# Substitutions in a nanobody against RelE

The target is the addiction module toxin RelE from *Paenibacillus*.

Target sequence: MFKVIVYEDDQGYSPFEKFYNELDEKARTDKSARGLIKKLNYCIGILSEGGTRAGEKFTKHIQGKLWELRPDDHRVFFFLWNGNHIVLLHSFRKETKKTPKAEIEKAQRELEDWVSRHGH

Starting nanobody, numbered sequentially along the chain: EVQLVESGGGLVQAGGSLRLSCAASGFTSSYYEAGWYRQAPGKQRVVVASIILKNLITYPDSVKGRFTISRDNAKNTVYLQMNSLKPEDTAVYYCAKSPRRSIDGEFHWGQGTQVTVSS

Predicted starting complex, target first:
Amino acid sequence: MFKVIVYEDDQGYSPFEKFYNELDEKARTDKSARGLIKKLNYCIGILSEGGTRAGEKFTKHIQGKLWELRPDDHRVFFFLWNGNHIVLLHSFRKETKKTPKAEIEKAQRELEDWVSRHGH
Amino acid sequence: EVQLVESGGGLVQAGGSLRLSCAASGFTSSYYEAGWYRQAPGKQRVVVASIILKNLITYPDSVKGRFTISRDNAKNTVYLQMNSLKPEDTAVYYCAKSPRRSIDGEFHWGQGTQVTVSS
């Protein structure tokens, strides 16, 4: 069982928390947002049980320690940290079949920032 | 100093329901994760419900659809509604809270409340 935590920069800002809270507020009145929240919660639950062993339906390796979680048309970057932790970095909506390089580079920078402040 | 106190445990027949409460005091307002864990005799403590962020709630398959975690932030209280209880749900139940910056297993734990489900 993995502990799920959310990346924060050195100012306490979390891109994933911002995304999640905005989506949750939107879900009060929007059916599509409610569906995504449910799928996101489900996928994160699967991830917390099996980590990257959850299978390619739910996760995909990107590069190095970087992985993506695949709820519907969204992607959530994450990495395994400290043996039994999952660090959720940020989310984006996939509009092409390939994950954009800019999003991967952003996630890699978030991962490096976390490790530089908290260790491996 | 943070203190967590569980209540609501007891003896219940299979198929019955219980509601656990976890009251917290002496903490900062910015807890990142709240959850319920259980430990059966001779077994490891395992998660049965988790809240991260505002409403990111997860359950393991063994309790999904039967257990519901909720919280009342005004009362600093977390609840676990347990329905359709089975003998295998028998355990000591612990609530846990983790500050946002606490990452090396720095959960604050309660003392636990016993739940016993008879067949």

All structures and binding outcomes here come from computation, not experiment.

## Y31K, R101G and D104E

In the starting binder, our first reference, Y31 in CDR1 and R101 and D104 in CDR3 make no steady contact with the target. In short, the variant is predicted to bind better, and it becomes the reference.

K31 hydrogen-bonds to the backbone of target G12, G101 grazes target W114 and H118, and E104 remains free. Binder D61 also gains a backbone hydrogen bond to target E49. The added polar contacts may help, but no single substitution can be credited.

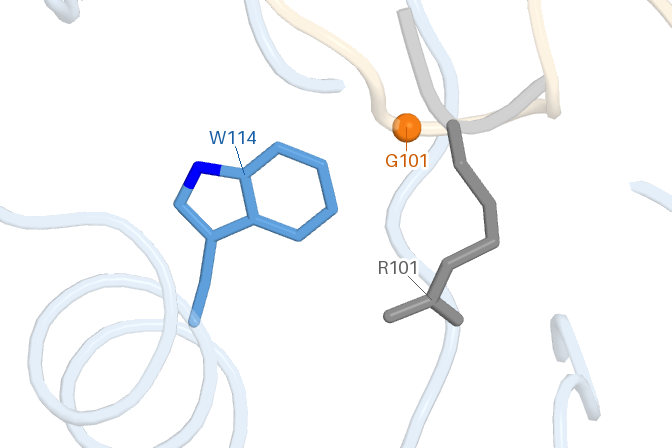
R101G beside target W114, with the old side chain gray, the new residue orange and the target blue. In every panel, a dashed line is a polar contact in that particular model; the text follows the consensus of the predictions, so the two can differ.

## T58L

T58 in CDR2 only brushes target M1, I44 and S48. Taken alone, T58L is predicted to tighten binding, and it is carried forward.

L58 packs against target V4 and I44, although binder I52 loses its packing on V4. The longer, nonpolar leucine probably fills this hydrophobic patch better than threonine does.

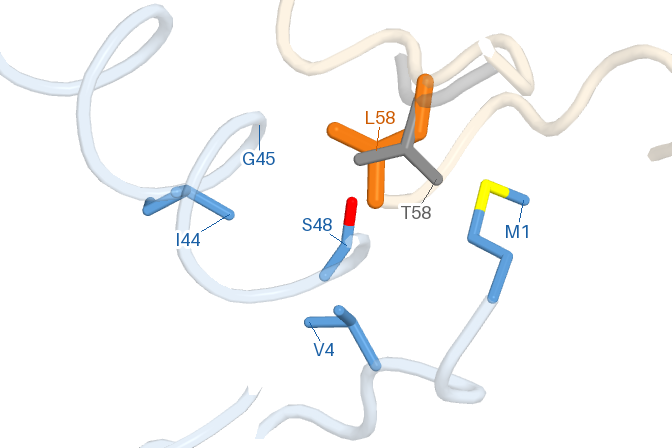
T58L among target M1, V4, I44, G45 and S48.

## S29F, N55Y and R100S

S29 in CDR1 has no steady partner. N55 in CDR2 hydrogen-bonds to target Y20, D24 and N41, and R100 in CDR3 forms salt bridges with target E8 and E17. With these substitutions, the modelled grip is about the same, so the reference stays.

The binder shifts. F29 remains free, Y55 keeps only D24, and S100 trades the salt bridges for a backbone hydrogen bond to target H118. New framework packing against target K3 may help offset the losses.

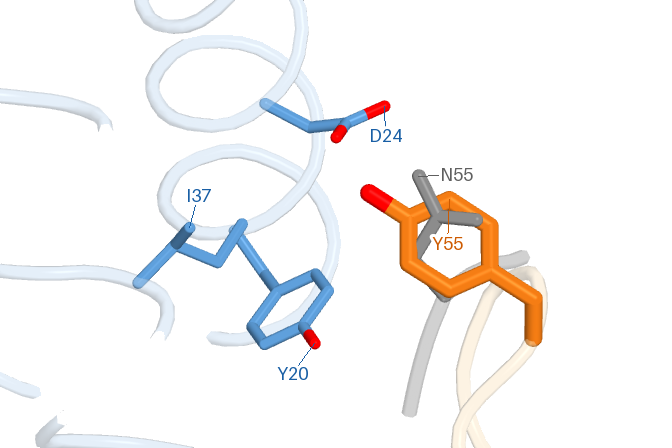
N55Y with target Y20, D24 and I37.

## E33W, L53T and E104V

E33 in CDR1 pairs with target K3, L53 in CDR2 rests against target V6, F16, E17 and Y20, and E104 is free. Predicted binding after these substitutions is far weaker, and they are dropped.

W33 loses the salt bridge, and the small, polar T53 no longer reaches the aromatic F16 and Y20. The pose moves and binder N55 loses its hydrogen bonds. These losses probably outweigh the new contact of V104 with target W81.

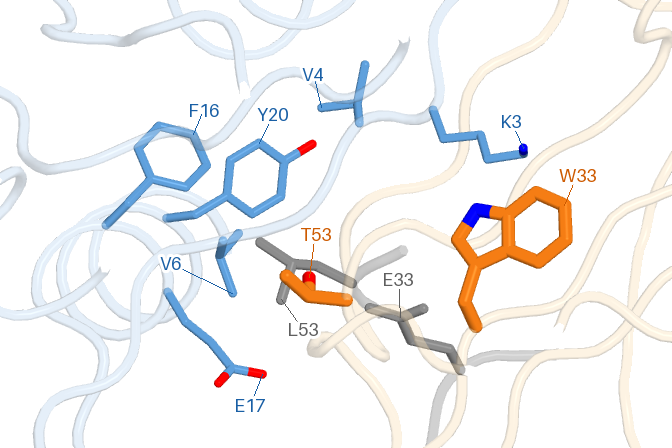
L53T and E33W with target K3, V4, V6, F16, E17 and Y20.

## R100W

Binder R100 lies against target E8 and forms salt bridges with it and E17. Against the reference, R100W is predicted to give a poorer binder, so arginine stays.

W100 packs against both glutamates but cannot complement their charge. This isolated substitution suggests that a positive group serves the acidic patch better than bulk alone.

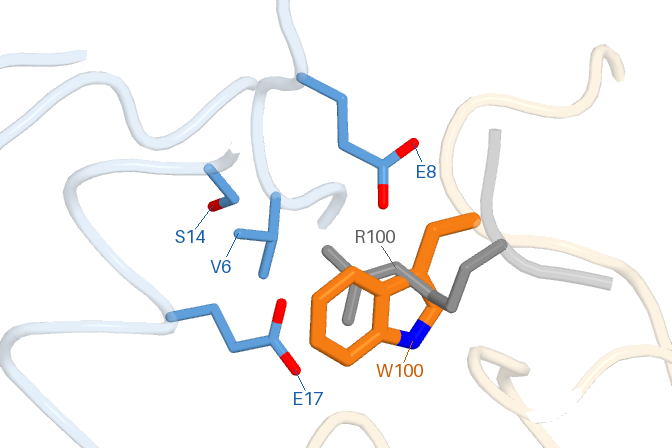
R100W near target V6, E8, S14 and E17, with the old binder laid onto the new pose.

## L56Y, G101R and E104W

L56 in CDR2 nestles against target Y20, N41 and I44, G101 skims target E8, and E104 has no partner. The prediction, in brief, is much worse binding, and the reference stands.

Y56 adds contact with target F16 and a hydrogen bond to N41, R101 leans on E8, and W104 stays free. However, the binder shifts, and positions 55 and 56 lose their backbone hydrogen bonds. Tyrosine may be too large to let the loop seat properly.

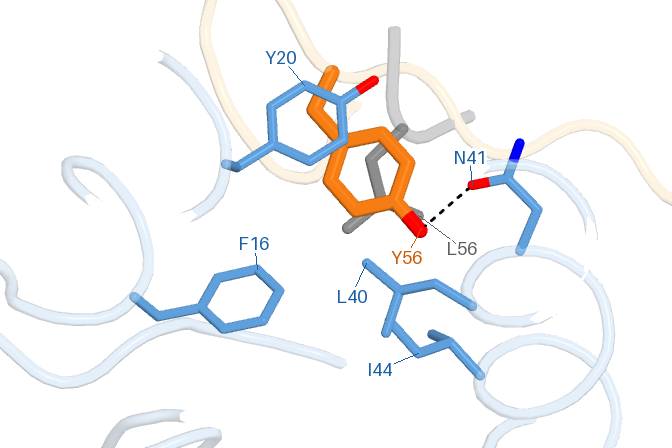
L56Y among target F16, Y20, L40, N41 and I44.

## L53F, L58I and R100F

L53 covers target V6, F16, E17 and Y20, L58 meets target V4 and I44, and R100 pairs with the acidic patch. Taken together, the substitutions are expected to loosen binding greatly, and none is kept.

F53 retains the same neighbors, I58 exchanges V4 for target G45, and F100 replaces salt bridges with packing. Lost charge pairing and altered side-chain shape may both contribute, although the contacts do not fully explain so large a drop.

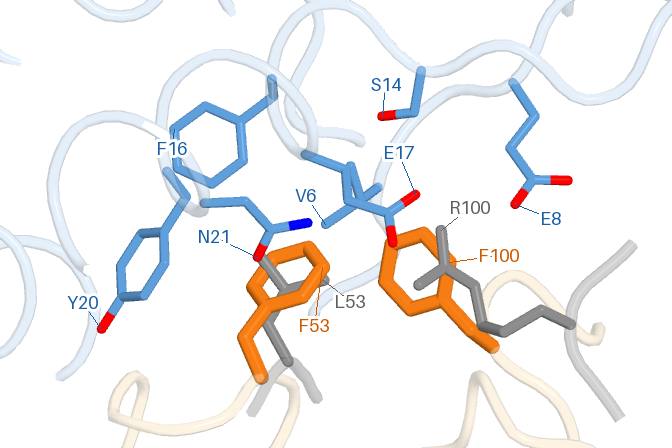
L53F and R100F with target V6, E8, F16, E17 and Y20.

## E33D, N55S and I103P

E33 pairs with target K3, N55 bonds to target Y20, D24 and N41, and I103 in CDR3 sits on target W81 and W114. With this set, the computed grip is about the same, and the reference is retained.

The shorter D33 loses K3, while S55 keeps hydrogen bonds to Y20 and D24. P103 holds both tryptophans and adds target H118. Gains and losses may cancel.

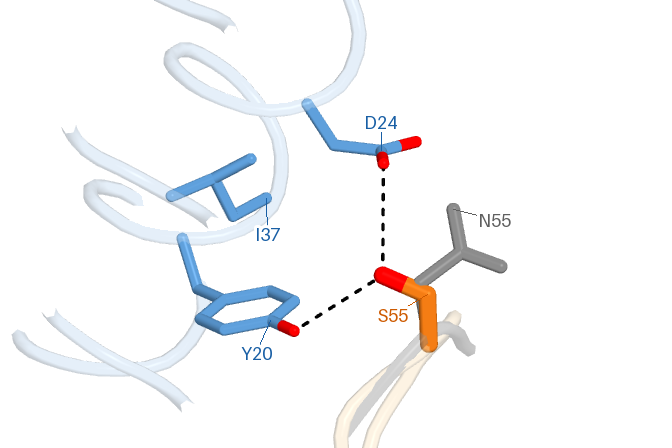
N55S with target Y20, D24 and I37.

## L58F, R100S and E104Q

L58 contacts target V4 and I44, R100 bridges to target E8 and E17, and E104 is free. Binding after these substitutions is predicted to be weaker, so they are set aside.

In a shifted pose, F58 lies against target G45 and E49 instead, S100 loses the salt bridges, and Q104 finds no partner. The ring may fit leucine's site poorly, and nothing replaces the lost charge.

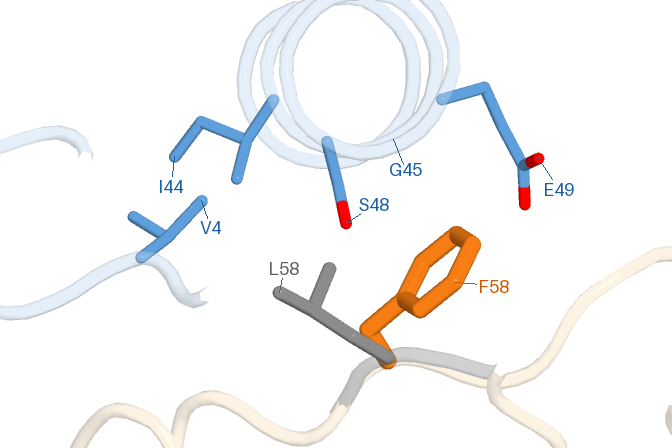
L58F among target V4, I44, G45, S48 and E49.

## E33W, I52Y and N55K

E33 pairs with target K3, I52 in CDR2 grazes target V4 and V6, and N55 bonds to target Y20, D24 and N41. Relative to the reference, the variant is predicted to be a far poorer binder and is discarded.

Y52 packs against V4 and K55 forms a salt bridge with D24, but the N41 hydrogen bond disappears and W33 makes no steady contact. Since E33D also lost K3 in a variant that held level, added bulk is a plausible cause.

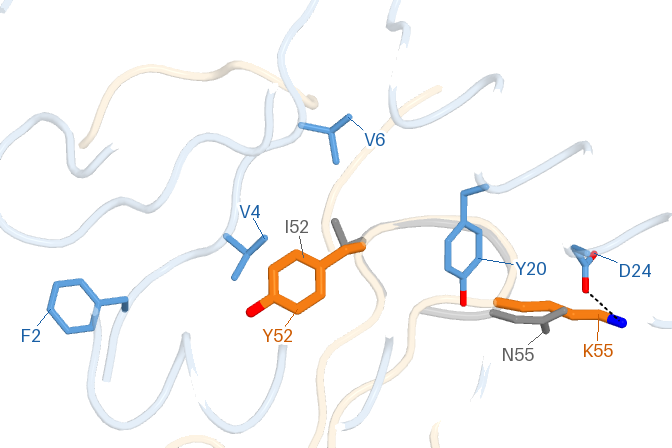
N55K and I52Y with target F2, V4, V6, Y20 and D24.

## P99R, R100S and I103P

In CDR3, P99 has no steady contact, R100 pairs with target E8 and E17, and I103 rests on target W81 and W114. The short version is better predicted binding, and this variant becomes the reference.

S100 gives up its salt bridges, but R99 and binder K31 now pair with E8, and P103 again adds target H118. Positive charge can apparently reach the acidic patch from other positions.

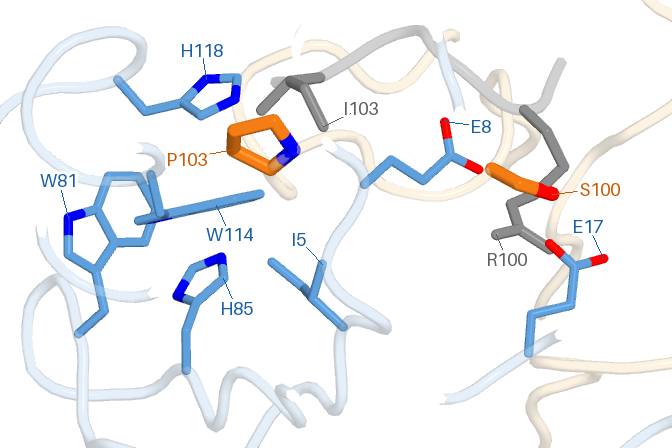
I103P and R100S with target E8, E17, W81, W114 and H118.

## I52L, G101V and F107W

I52 lightly touches target K3, V4 and V6, G101 skims target I5, V6, E8 and W114, and F107 in CDR3 lies against K3. As a group, the substitutions are expected to bind the target less tightly, and they are not kept.

V101 packs against E8 and W114, while L52 and W107 change little. Binder N55, however, loses its bonds to target D24 and N41, which may cost more than the packing gains.

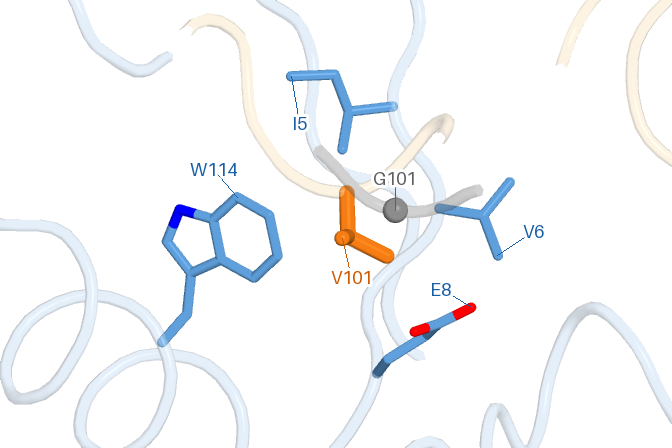
G101V with target I5, V6, E8 and W114.

## S98G, S102I and G105E

Binder S98 and G105 make no steady contact, and S102, also in CDR3, grazes target I5. With these substitutions, the binder is predicted to grip better, and it becomes the reference.

G98 stays free, I102 brushes target I5 and W114, and E105 just reaches target N82. These light contacts explain little. The benefit may be indirect, since binder L58, D61 and E104 gain packing against target M1, E49 and K3, respectively.

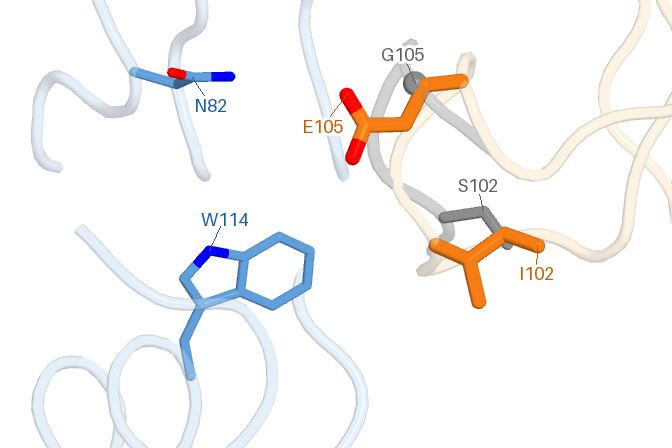
S102I and G105E with target N82 and W114.

## L53K, L58I and P103V

L53 covers target V6, F16, E17 and Y20; L58 meets target M1, V4 and I44; and P103 sits against target W81, W114 and H118. Modelled binding after the substitutions is much weaker, so the reference stays.

K53 gains a salt bridge to E17 but leaves V6 and F16, I58 loses I44, and V103 keeps only W81. The new charge pair apparently cannot repay such widespread loss of nonpolar packing.

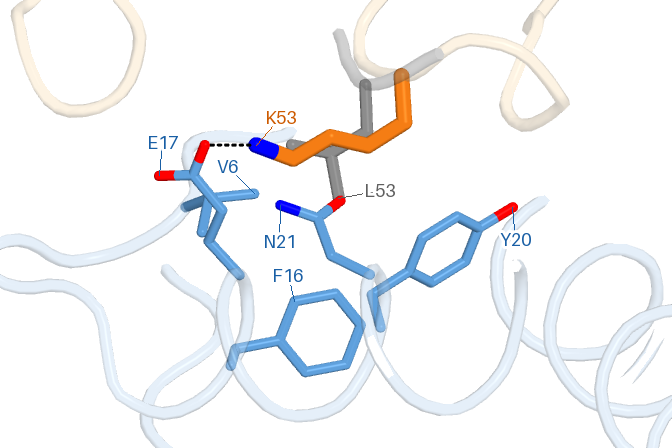
L53K among target V6, F16, E17, Y20 and N21.

## I52L, L56V and P103W

I52 contacts target V4, L56 lies against target Y20, N41 and I44, and P103 meets target W81, W114 and H118. Compared with the reference, this is predicted to be a much poorer binder, and it is dropped.

L52 keeps V4, but the shorter V56 loses N41 and its backbone bond to Y20. W103 leaves W114 and H118 for target N82 and H85, and binder K31 loses its salt bridges. Mismatched side-chain sizes may unsettle several loops at once.

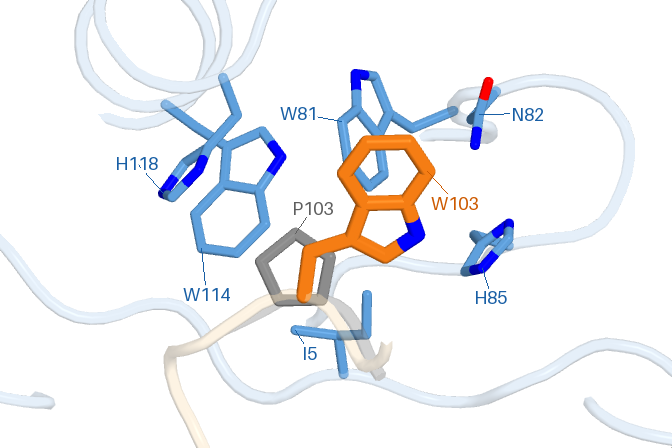
P103W with target W81, N82, H85, W114 and H118.

## K54F, Y59V and G101M

In CDR2, K54 forms a salt bridge with target D24 and Y59 brushes target M1 and E49; G101 makes only glancing contacts. In brief, the prediction is worse binding, and the reference is unchanged.

F54 has no steady partner, V59 only grazes M1, and M101 packs against target V6, E8 and E17. Binder N55 loses its hydrogen bonds. As in the G101V variant, extra CDR3 packing seems not to compensate for a loosened CDR2.

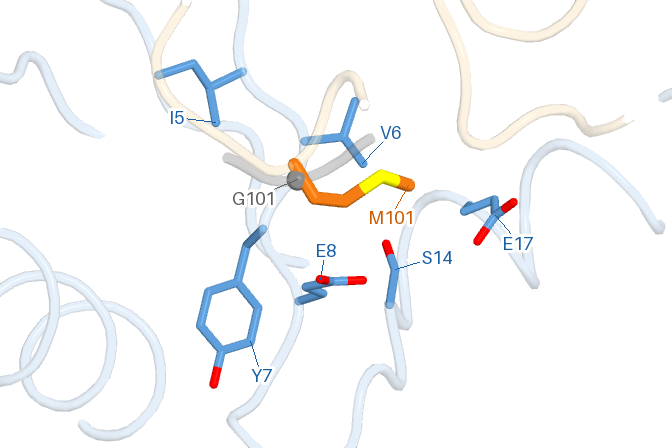
G101M with target I5, V6, Y7, E8, S14 and E17.

## The resulting design

The best design carries Y31K, T58L, S98G, P99R, R100S, R101G, S102I, I103P, D104E and G105E. It is predicted to bind far better than the starting nanobody, and its interface is modelled with confidence.

Final sequence: EVQLVESGGGLVQAGGSLRLSCAASGFTSSKYEAGWYRQAPGKQRVVVASIILKNLILYPDSVKGRFTISRDNAKNTVYLQMNSLKPEDTAVYYCAKGRSGIPEEEFHWGQGTQVTVSS

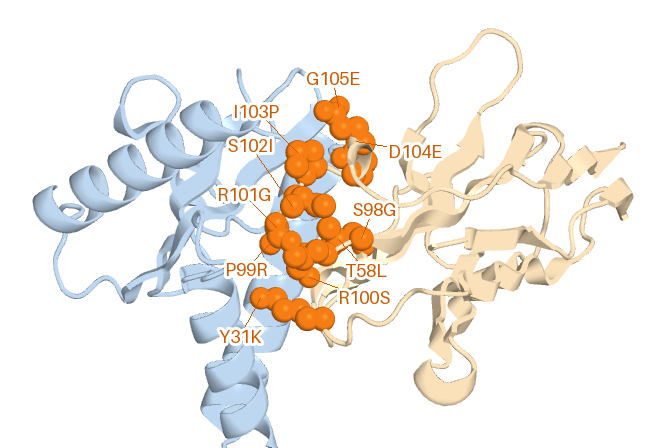
The final complex, with the target pale blue, the binder pale orange and the side chains that differ from the start as orange spheres.

## What this target wants from a binder

The predictions favor leucines at binder positions 53, 56 and 58, covering target V4, V6, F16, Y20 and I44. Beside them, a small polar residue at 55 hydrogen-bonds to target Y20 and D24. Proline at 103 suits the aromatic cluster of target W81, W114 and H118.

They also favor complementary charges: binder K31 and R99 at the acidic patch of target E8 and E17, E33 opposite target K3, and K54 opposite target D24.

Predicted binding suffers in variants that replace the leucines, put tryptophan at 33 or 103, or enlarge G101, and it usually falls when the acidic patch loses a positive partner without replacement. Only T58L and R100W are tested alone, so the other preferences remain inferences from combined substitutions.